# Tuning a nanobody against Ciona CHCHD7

The target is coiled-coil-helix-coiled-coil-helix domain-containing protein 7 from Ciona intestinalis, possibly a single domain of it. The site combines helical surface with a loop near the end of the chain.

Target sequence: MAGKKTTNYFNRDVNPCVEEQKESIACLEGNNYKKDKCNIPFANYQECVGFWKNVSRKRNQQGIQPAIPTLSEQEQIKRFLGDKLPYIALSDS

Starting nanobody (VHH): QVQLQESGGGLVQAGGSLRLSCAASGSIASFYYMGWYRQAPGKQREFVAISTPGGTRYAGSVKGRFTISRDNAKNTVYLQMNSLEPEDTAVYYCNVQDSSDQYWGQGTQVTVSA

Predicted structure:
């Protein structure tokens, strides 16, 4: 794959909530796009986004780059927190 | 509160099979998320499989060998583990969640001998 830069296709490596977002979309698709049937996966996705935004904000304040943790760092953080993680992770830790 | 009772662990030879069960009891509604995690000695807890109304997801290392299923009437989740390898040796934990309430089992030991 010579010459390609990381783009939206590779955002999975920097987007901690891809699988949680996919679950929300699958719920909508399976329920004729009725949002009120999908409150649980929506809430989980929002918790995921909020958690990683807070992590990224703190890293940026401390001068840590990249502010959004790498995939390896995300896995380490999820394993460290274990059951203290405020959402259900749907991907490898 | 919800109580989780895991069963089905044990010692098996490589290539063998085990079926884990996790039954939820207590004051409970249905659970959106029901899943399995594992922790090998000296390693961190890792995702194995999860069942949601959106489908099932598996860690890459177990895909094709493990099958998660659930029985919502019994609030029970199962993990069928086939073609077991020594690397699957771990304590396996049941995890369930509705809304904001997350529950973990105490774990069941799976040991796979060469």
């Amino acid at each position: 794959m010579a010459g390609k830069k990381t783009t939206n296709y590779f955002n999975r490596d920097v987007n901690p909530c891809v699988e949680e977002q996919k679950e929300s979309i699958a719920c909508l698709e399976g329920n004729n796009y009725k949002k009120d049937k999908c409150n649980i996966p929506f809430a989980n996705y929002q918790e995921c986004v909020g958690f990683w935004k807070n992590v990224s904000r703190k890293r940026n304040q401390q001068g840590i780059q990249p502010a959004i943790p790498t995939l390896s760092e995300q896995e380490q953080i999820k394993r460290f927190l274990g059951d203290k993680l405020p959402y259900i992770a749907l991907s490898d830790s | 509160q919800v109580q989780l009772q895991e069963s089905g662990g044990g010692l098996v030879q490589a290539g063998g099979s085990l079926r884990l069960s996790c039954a939820a009891s207590g004051s409970i509604a249905s659970f959106y998320y029901m899943g399995w995690y594992r922790q090998a000695p000296g390693k961190q807890r890792e995702f194995v499989a999860i069942s949601t109304p959106g489908g099932t997801r598996y860690a890459g290392s177990v895909k094709g060998r493990f099958t998660i299923s659930r029985d919502n009437a019994k609030n029970t989740v199962y993990l069928q583990m086939n073609s077991l390898e020594p690397e699957d040796t771990a304590v396996y934990y049941c995890n369930v969640q509705d809304s904001s309430d997350q529950y973990w089992g105490q774990g069941t030991q799976v040991t796979v001998s060469a």

All structures and binding effects here come from computation, not experiment. Numbering runs sequentially along each chain, without an antibody scheme. Each candidate is built on the baseline, the best design so far, and only mutations that improve on it carry forward.

## 1. p.Tyr32Phe, p.Arg57Gly, p.Gln97Pro

Combining p.Tyr32Phe, p.Arg57Gly and p.Gln97Pro gives a large predicted loss. In the baseline, CDR1 Tyr32 hydrogen-bonds to target Glu23, CDR2 Arg57 forms salt bridges with target Glu19 and Glu23, and CDR3 Gln97 rests against target Ile88. Removing the hydroxyl and the positive charge plausibly hurts, but the candidate cannot be placed reliably, and the three effects are inseparable.

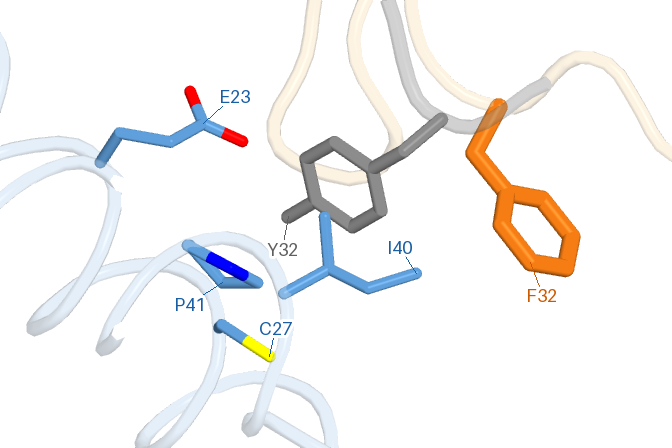
The p.Tyr32Phe mutation overlaid on the baseline pose, with the old side chain gray, the new one orange, and target Glu23, Ile40 and Pro41 blue. The close-ups each come from a single predicted structure, whose polar contacts are dashed; the text follows the consensus of the predictions, so the two can differ.

## 2. p.Asp101Gly, p.Gln102Arg

With p.Asp101Gly and p.Gln102Arg in CDR3, the modelled interaction gets stronger, and this becomes the baseline. Position 101 has no persistent contact before or after, and Arg102 lies against target Ile88 as glutamine did. Elsewhere, binder Arg57 gains a hydrogen bond to the target's Leu90 backbone, while binder Phe47 leaves target Ser91. A more positive binder may suit this acidic site, although no new salt bridge appears.

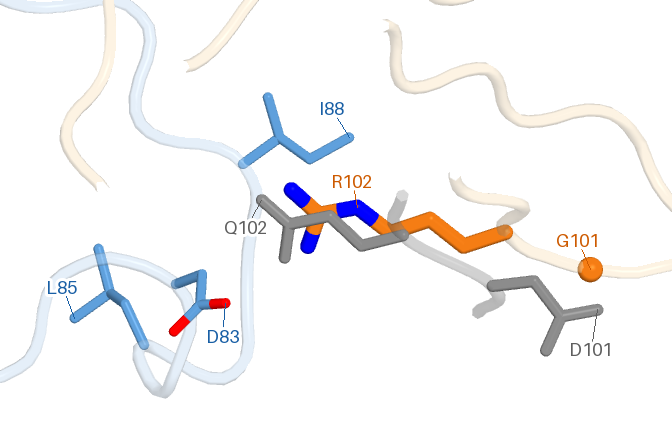
The p.Gln102Arg and p.Asp101Gly mutations with target Asp83, Leu85 and Ile88.

## 3. p.Tyr32Asp

On its own, p.Tyr32Asp is predicted to impair binding severely. Besides its hydrogen bond, the tyrosine fits against target Glu23, Ile40 and Pro41. Aspartate removes the ring and would bring a negative charge near Glu23, which probably explains why no dependable pose emerges.

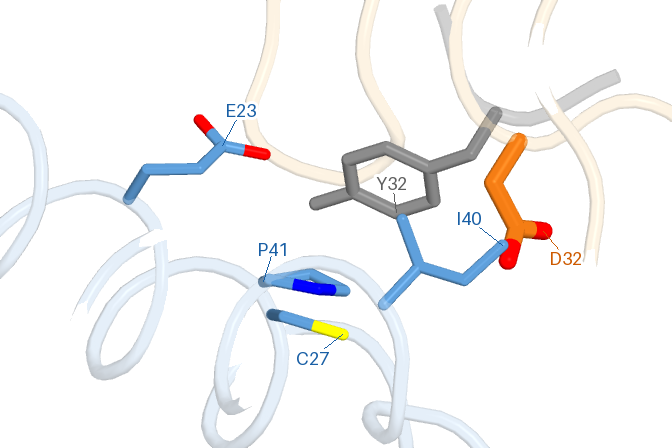
The p.Tyr32Asp mutation with target Glu23, Cys27, Ile40 and Pro41.

## 4. p.Tyr33Ser, p.Thr52Phe, p.Arg102Lys

Together, p.Tyr33Ser, p.Thr52Phe and p.Arg102Lys make the modelled interaction much weaker, leaving its geometry uncertain. CDR1 Tyr33 normally covers target Ile40, Asn44 and Ile88 and hydrogen-bonds to Asn44, while CDR2 Thr52 hydrogen-bonds to target Glu23. Serine is probably too small for the first job, and phenylalanine lacks a hydroxyl for the second. Lysine preserves the charge at 102, but may also contribute.

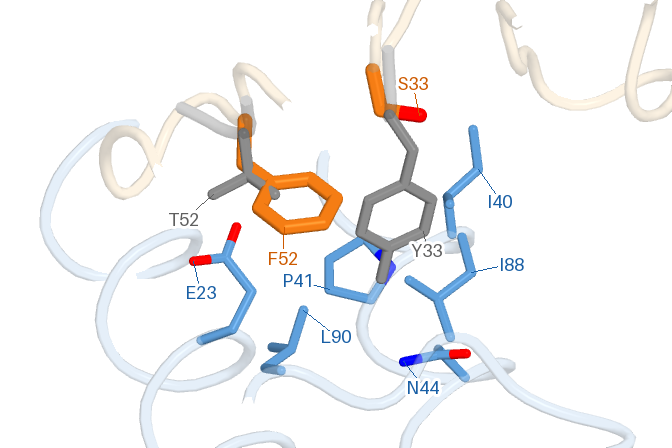
The p.Tyr33Ser and p.Thr52Phe mutations with target Glu23, Ile40, Asn44 and Ile88.

## 5. p.Tyr33Met, p.Asp98Val

Pairing p.Tyr33Met with p.Asp98Val brings a large predicted loss and no trustworthy complex. CDR3 Asp98 only grazes target Ile40, so suspicion falls on position 33, where flexible methionine may substitute poorly for a flat ring spanning the target's helix and loop.

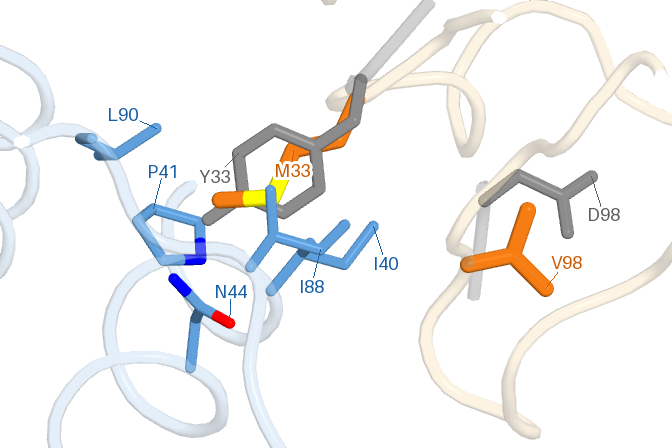
The p.Tyr33Met and p.Asp98Val mutations with target Ile40, Asn44 and Ile88.

## 6. p.Gly54Ser, p.Gln97Gly, p.Asp98Leu

The set p.Gly54Ser, p.Gln97Gly and p.Asp98Leu is predicted to improve binding, and all three enter the baseline. CDR2 Ser54 hydrogen-bonds to target Glu23, as the glycine backbone did. Gly97 gives up most of the contact with target Ile88, and Leu98 just brushes target Ile40 and Ile88.

Elsewhere, framework Gln44 and Phe47 settle against target Arg79 and Ser91, and binder Arg57 switches its hydrogen bond from the target backbone at Leu90 to that at Glu19. Binder Tyr33 loses its bond to target Asn44, and binder Arg45 leaves target Asp83. The benefit may come from this broader adjustment.

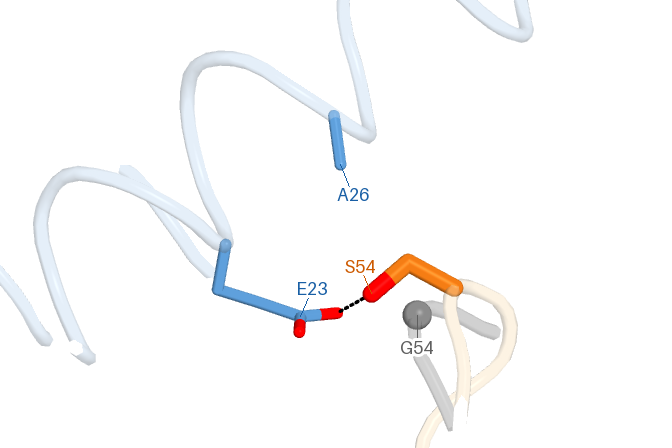
The p.Gly54Ser mutation with target Glu23 and Ala26.

## 7. p.Pro53Arg

After p.Pro53Arg in CDR2, the modelled interaction gets far weaker and has no reliable arrangement. The proline hardly meets target Glu23, so lost contact explains little. It may instead shape the turn that presents its neighbours to that glutamate.

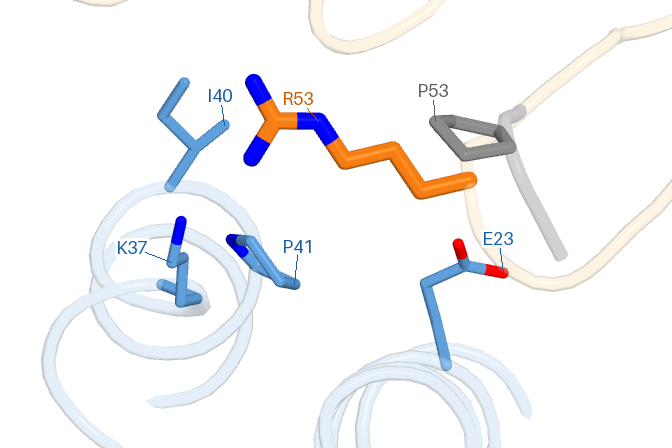
The p.Pro53Arg mutation overlaid on the baseline pose, with target Glu23, Lys37, Ile40 and Pro41.

## 8. p.Thr52Arg, p.Ser99Met

Introducing p.Thr52Arg and p.Ser99Met is predicted to impair binding sharply, with no convincing pose. Binder Thr52 sits against target Glu23 and hydrogen-bonds to it, whereas CDR3 Ser99 merely skims target Ile40 and Ile88. Arginine has a complementary charge but may be too long for position 52; the methionine's share is unknown.

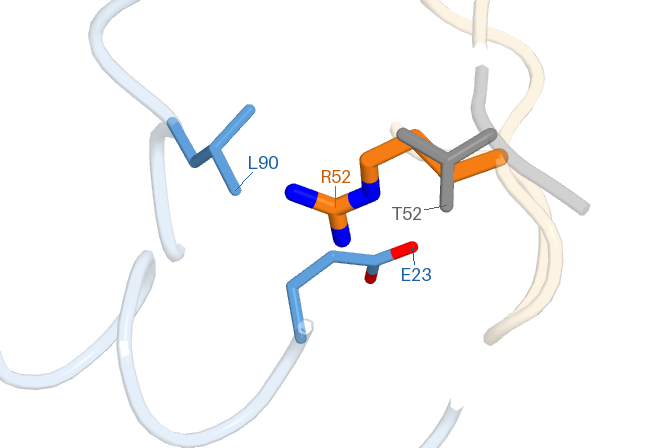
The p.Thr52Arg mutation with target Glu23 and Leu90.

## 9. p.Tyr33Phe, p.Arg57Tyr

For p.Tyr33Phe with p.Arg57Tyr, the result is a large predicted loss and a shifted pose. Phe33 retains target Ile40, Asn44 and Ile88 but loses Leu90. Tyr57 still meets target Leu90 and hydrogen-bonds to Glu23, yet cannot replace the salt bridges. Binder Gln44, Phe47 and Ile50 also lose packing. The missing charge is a likely cause, though the hydroxyl at 33 could matter too.

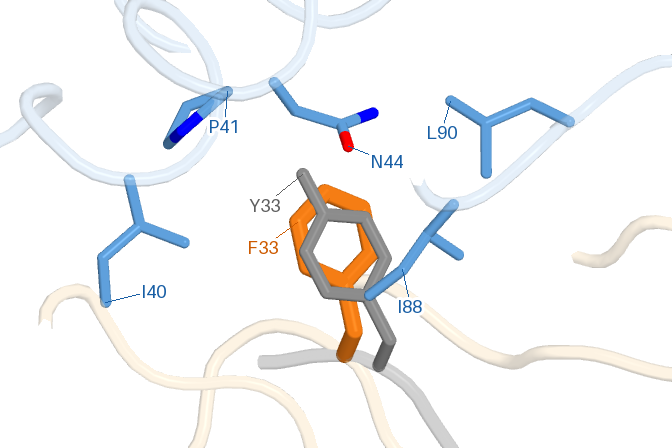
The p.Tyr33Phe mutation with target Ile40, Asn44, Ile88 and Leu90.

## 10. p.Ala59Val, p.Arg102Gln

With p.Ala59Val and p.Arg102Gln, the modelled interaction becomes much weaker and the placement doubtful. CDR2 Ala59 has no lasting target contact, and both arginine and glutamine at 102 reach target Ile88 in earlier designs. The contacts therefore leave this result unexplained.

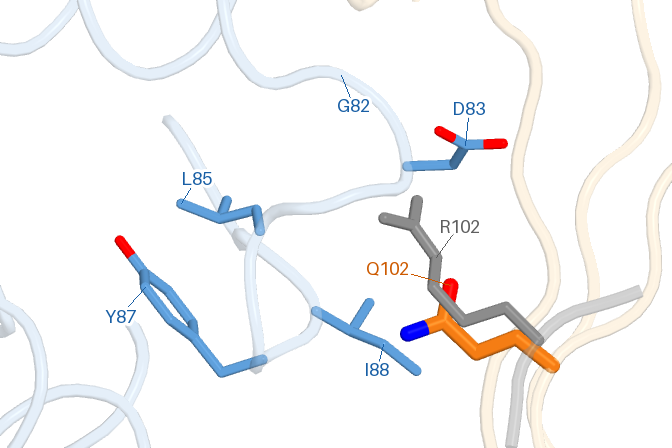
The p.Arg102Gln mutation overlaid on the baseline pose, with target Asp83, Tyr87 and Ile88.

## 11. p.Ser54Gly

The reversion p.Ser54Gly yields a predicted gain and becomes the baseline. Glycine again bonds to target Glu23 through its backbone, so the serine hydroxyl seems dispensable, and the turn may prefer glycine's conformational freedom. This suggests that candidate 6 owes its advantage to one or both CDR3 mutations.

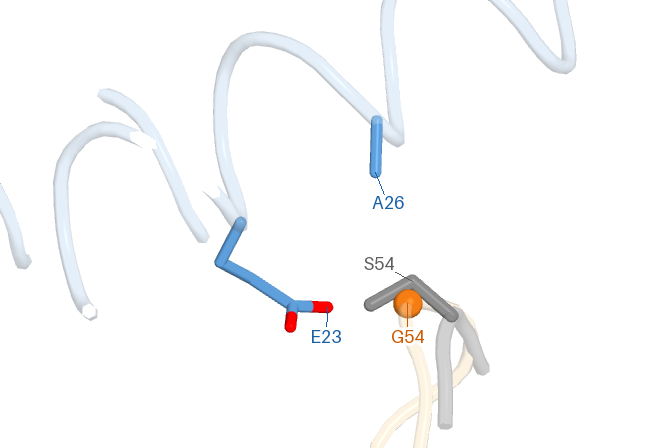
The p.Ser54Gly mutation with target Glu23 and Ala26.

## 12. p.Arg57Val

By itself, p.Arg57Val causes a large predicted loss, with no credible complex remaining. Arginine pairs with target Glu19 and Glu23, bonds to the Glu19 backbone and lies along Leu90. Valine has neither its charge nor its reach, an explanation that also fits the candidates carrying uncharged glycine or tyrosine here.

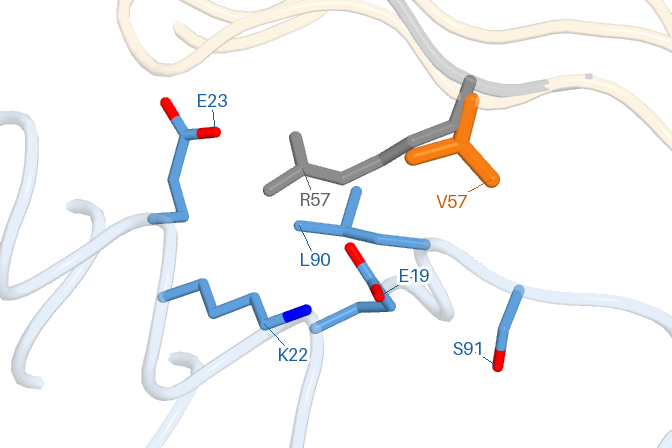
The p.Arg57Val mutation overlaid on the baseline pose, with target Glu19, Glu23 and Leu90.

## 13. p.Tyr32Asn, p.Ser99Asn, p.Arg102Ser

Jointly, p.Tyr32Asn, p.Ser99Asn and p.Arg102Ser are predicted to impair binding greatly, and the pose is unresolved. Shorter side chains probably sacrifice Tyr32's fit against target Glu23, Ile40 and Pro41, and Arg102's against target Ile88. Binder Ser99 is peripheral, but no individual effect is isolated.

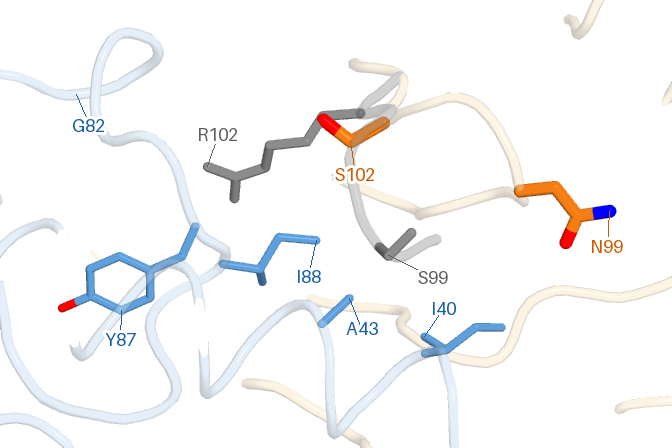
The p.Ser99Asn and p.Arg102Ser mutations overlaid on the baseline pose, with target Ile40, Ala43, Tyr87 and Ile88.

## 14. p.Pro53Thr, p.Gly97Arg

Adding p.Pro53Thr and p.Gly97Arg makes the modelled interaction far weaker. Both positions actually gain contacts: the Thr53 backbone bonds to target Glu23, while Arg97 bonds to target Asn44, pairs with Glu47 and leans on Ile88. However, binder Gln44 leaves target Arg79 for the Phe80 backbone, and binder Phe47 and Arg57 lose hydrogen bonds to target Ser93 and Glu19. The new contacts may come at the expense of the wider fit.

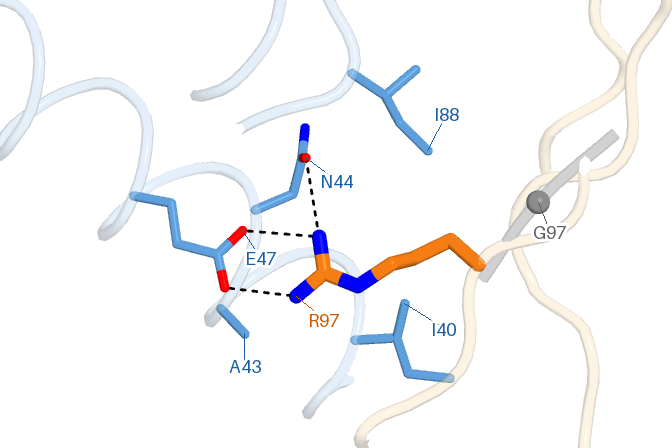
The p.Gly97Arg mutation with target Asn44, Glu47 and Ile88.

## 15. p.Gly97Ile

Alone, p.Gly97Ile produces a large predicted loss. Isoleucine contacts target Ile88 more fully, binder Tyr33 reaches target Glu23, and binder Arg45 pairs with target Asp83. Meanwhile, binder Tyr33, Gln44 and Phe47 lose their respective links to target Leu90, Arg79 and Ser93. As with arginine, bulk at 97 seems to disturb how the nanobody sits.

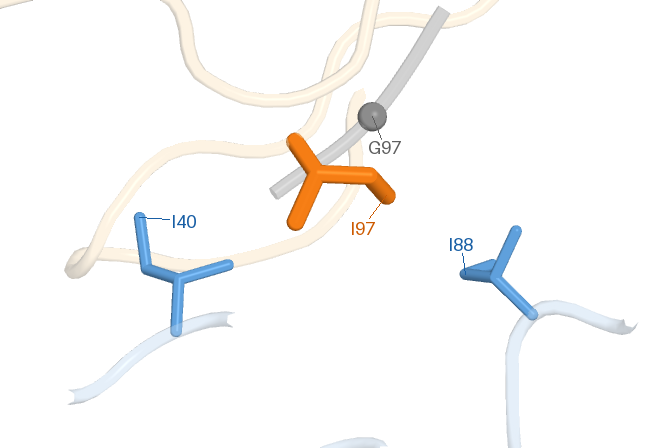
The p.Gly97Ile mutation with target Ile40 and Ile88.

## 16. p.Ala29Ser

With p.Ala29Ser in CDR1, predicted binding is essentially unchanged, and the baseline stays. Neither residue makes sustained contact with the target, so the added hydroxyl presumably has little to act on.

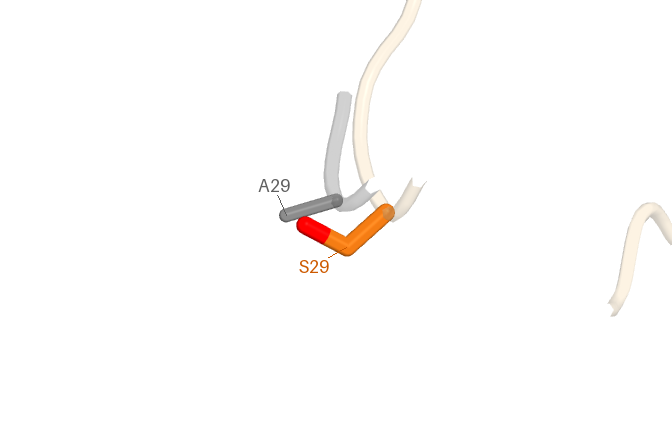
The p.Ala29Ser mutation, with no target residue close enough to draw.

## What this target wants

The best design is candidate 11, predicted to bind far better than the start. It carries p.Gln97Gly, p.Asp98Leu, p.Asp101Gly and p.Gln102Arg, all in CDR3, and its interface is modelled with confidence.

Final sequence: QVQLQESGGGLVQAGGSLRLSCAASGSIASFYYMGWYRQAPGKQREFVAISTPGGTRYAGSVKGRFTISRDNAKNTVYLQMNSLEPEDTAVYYCNVGLSSGRYWGQGTQVTVSA

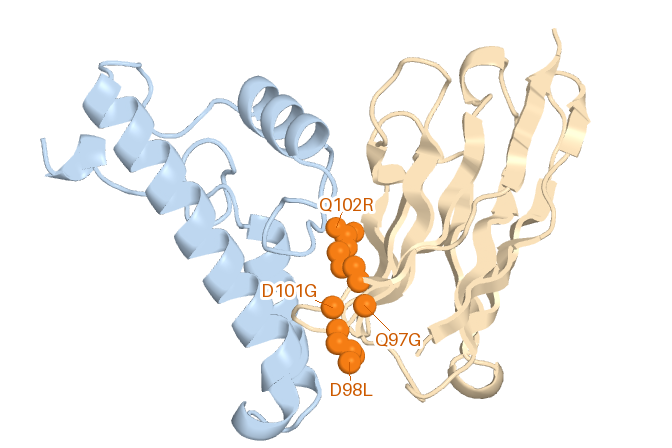
The final complex, with the target pale blue, the binder pale orange and side chains that differ from the start as orange spheres.

The predictions favor surrounding target Glu23 with hydrogen-bonding partners: binder Tyr32, a compact Thr52 and the Gly54 backbone, with Pro53 retained and a long, positive Arg57 bridging to target Glu19. They also favor aromatic Tyr33 across target Ile40, Asn44, Ile88 and Leu90. Binder Ile50 and Arg102 add packing against the target loop, while framework Gln44, Phe47, Gly60 and Trp104 engage the stretch from target Arg79 to Ser93.

In CDR3, the models prefer glycine at 97 and, more tentatively, fewer acidic side chains. They disfavor losing either CDR1 ring, neutralizing position 57, or adding bulk at 52, 53 or 97, even when that bulk makes new contacts.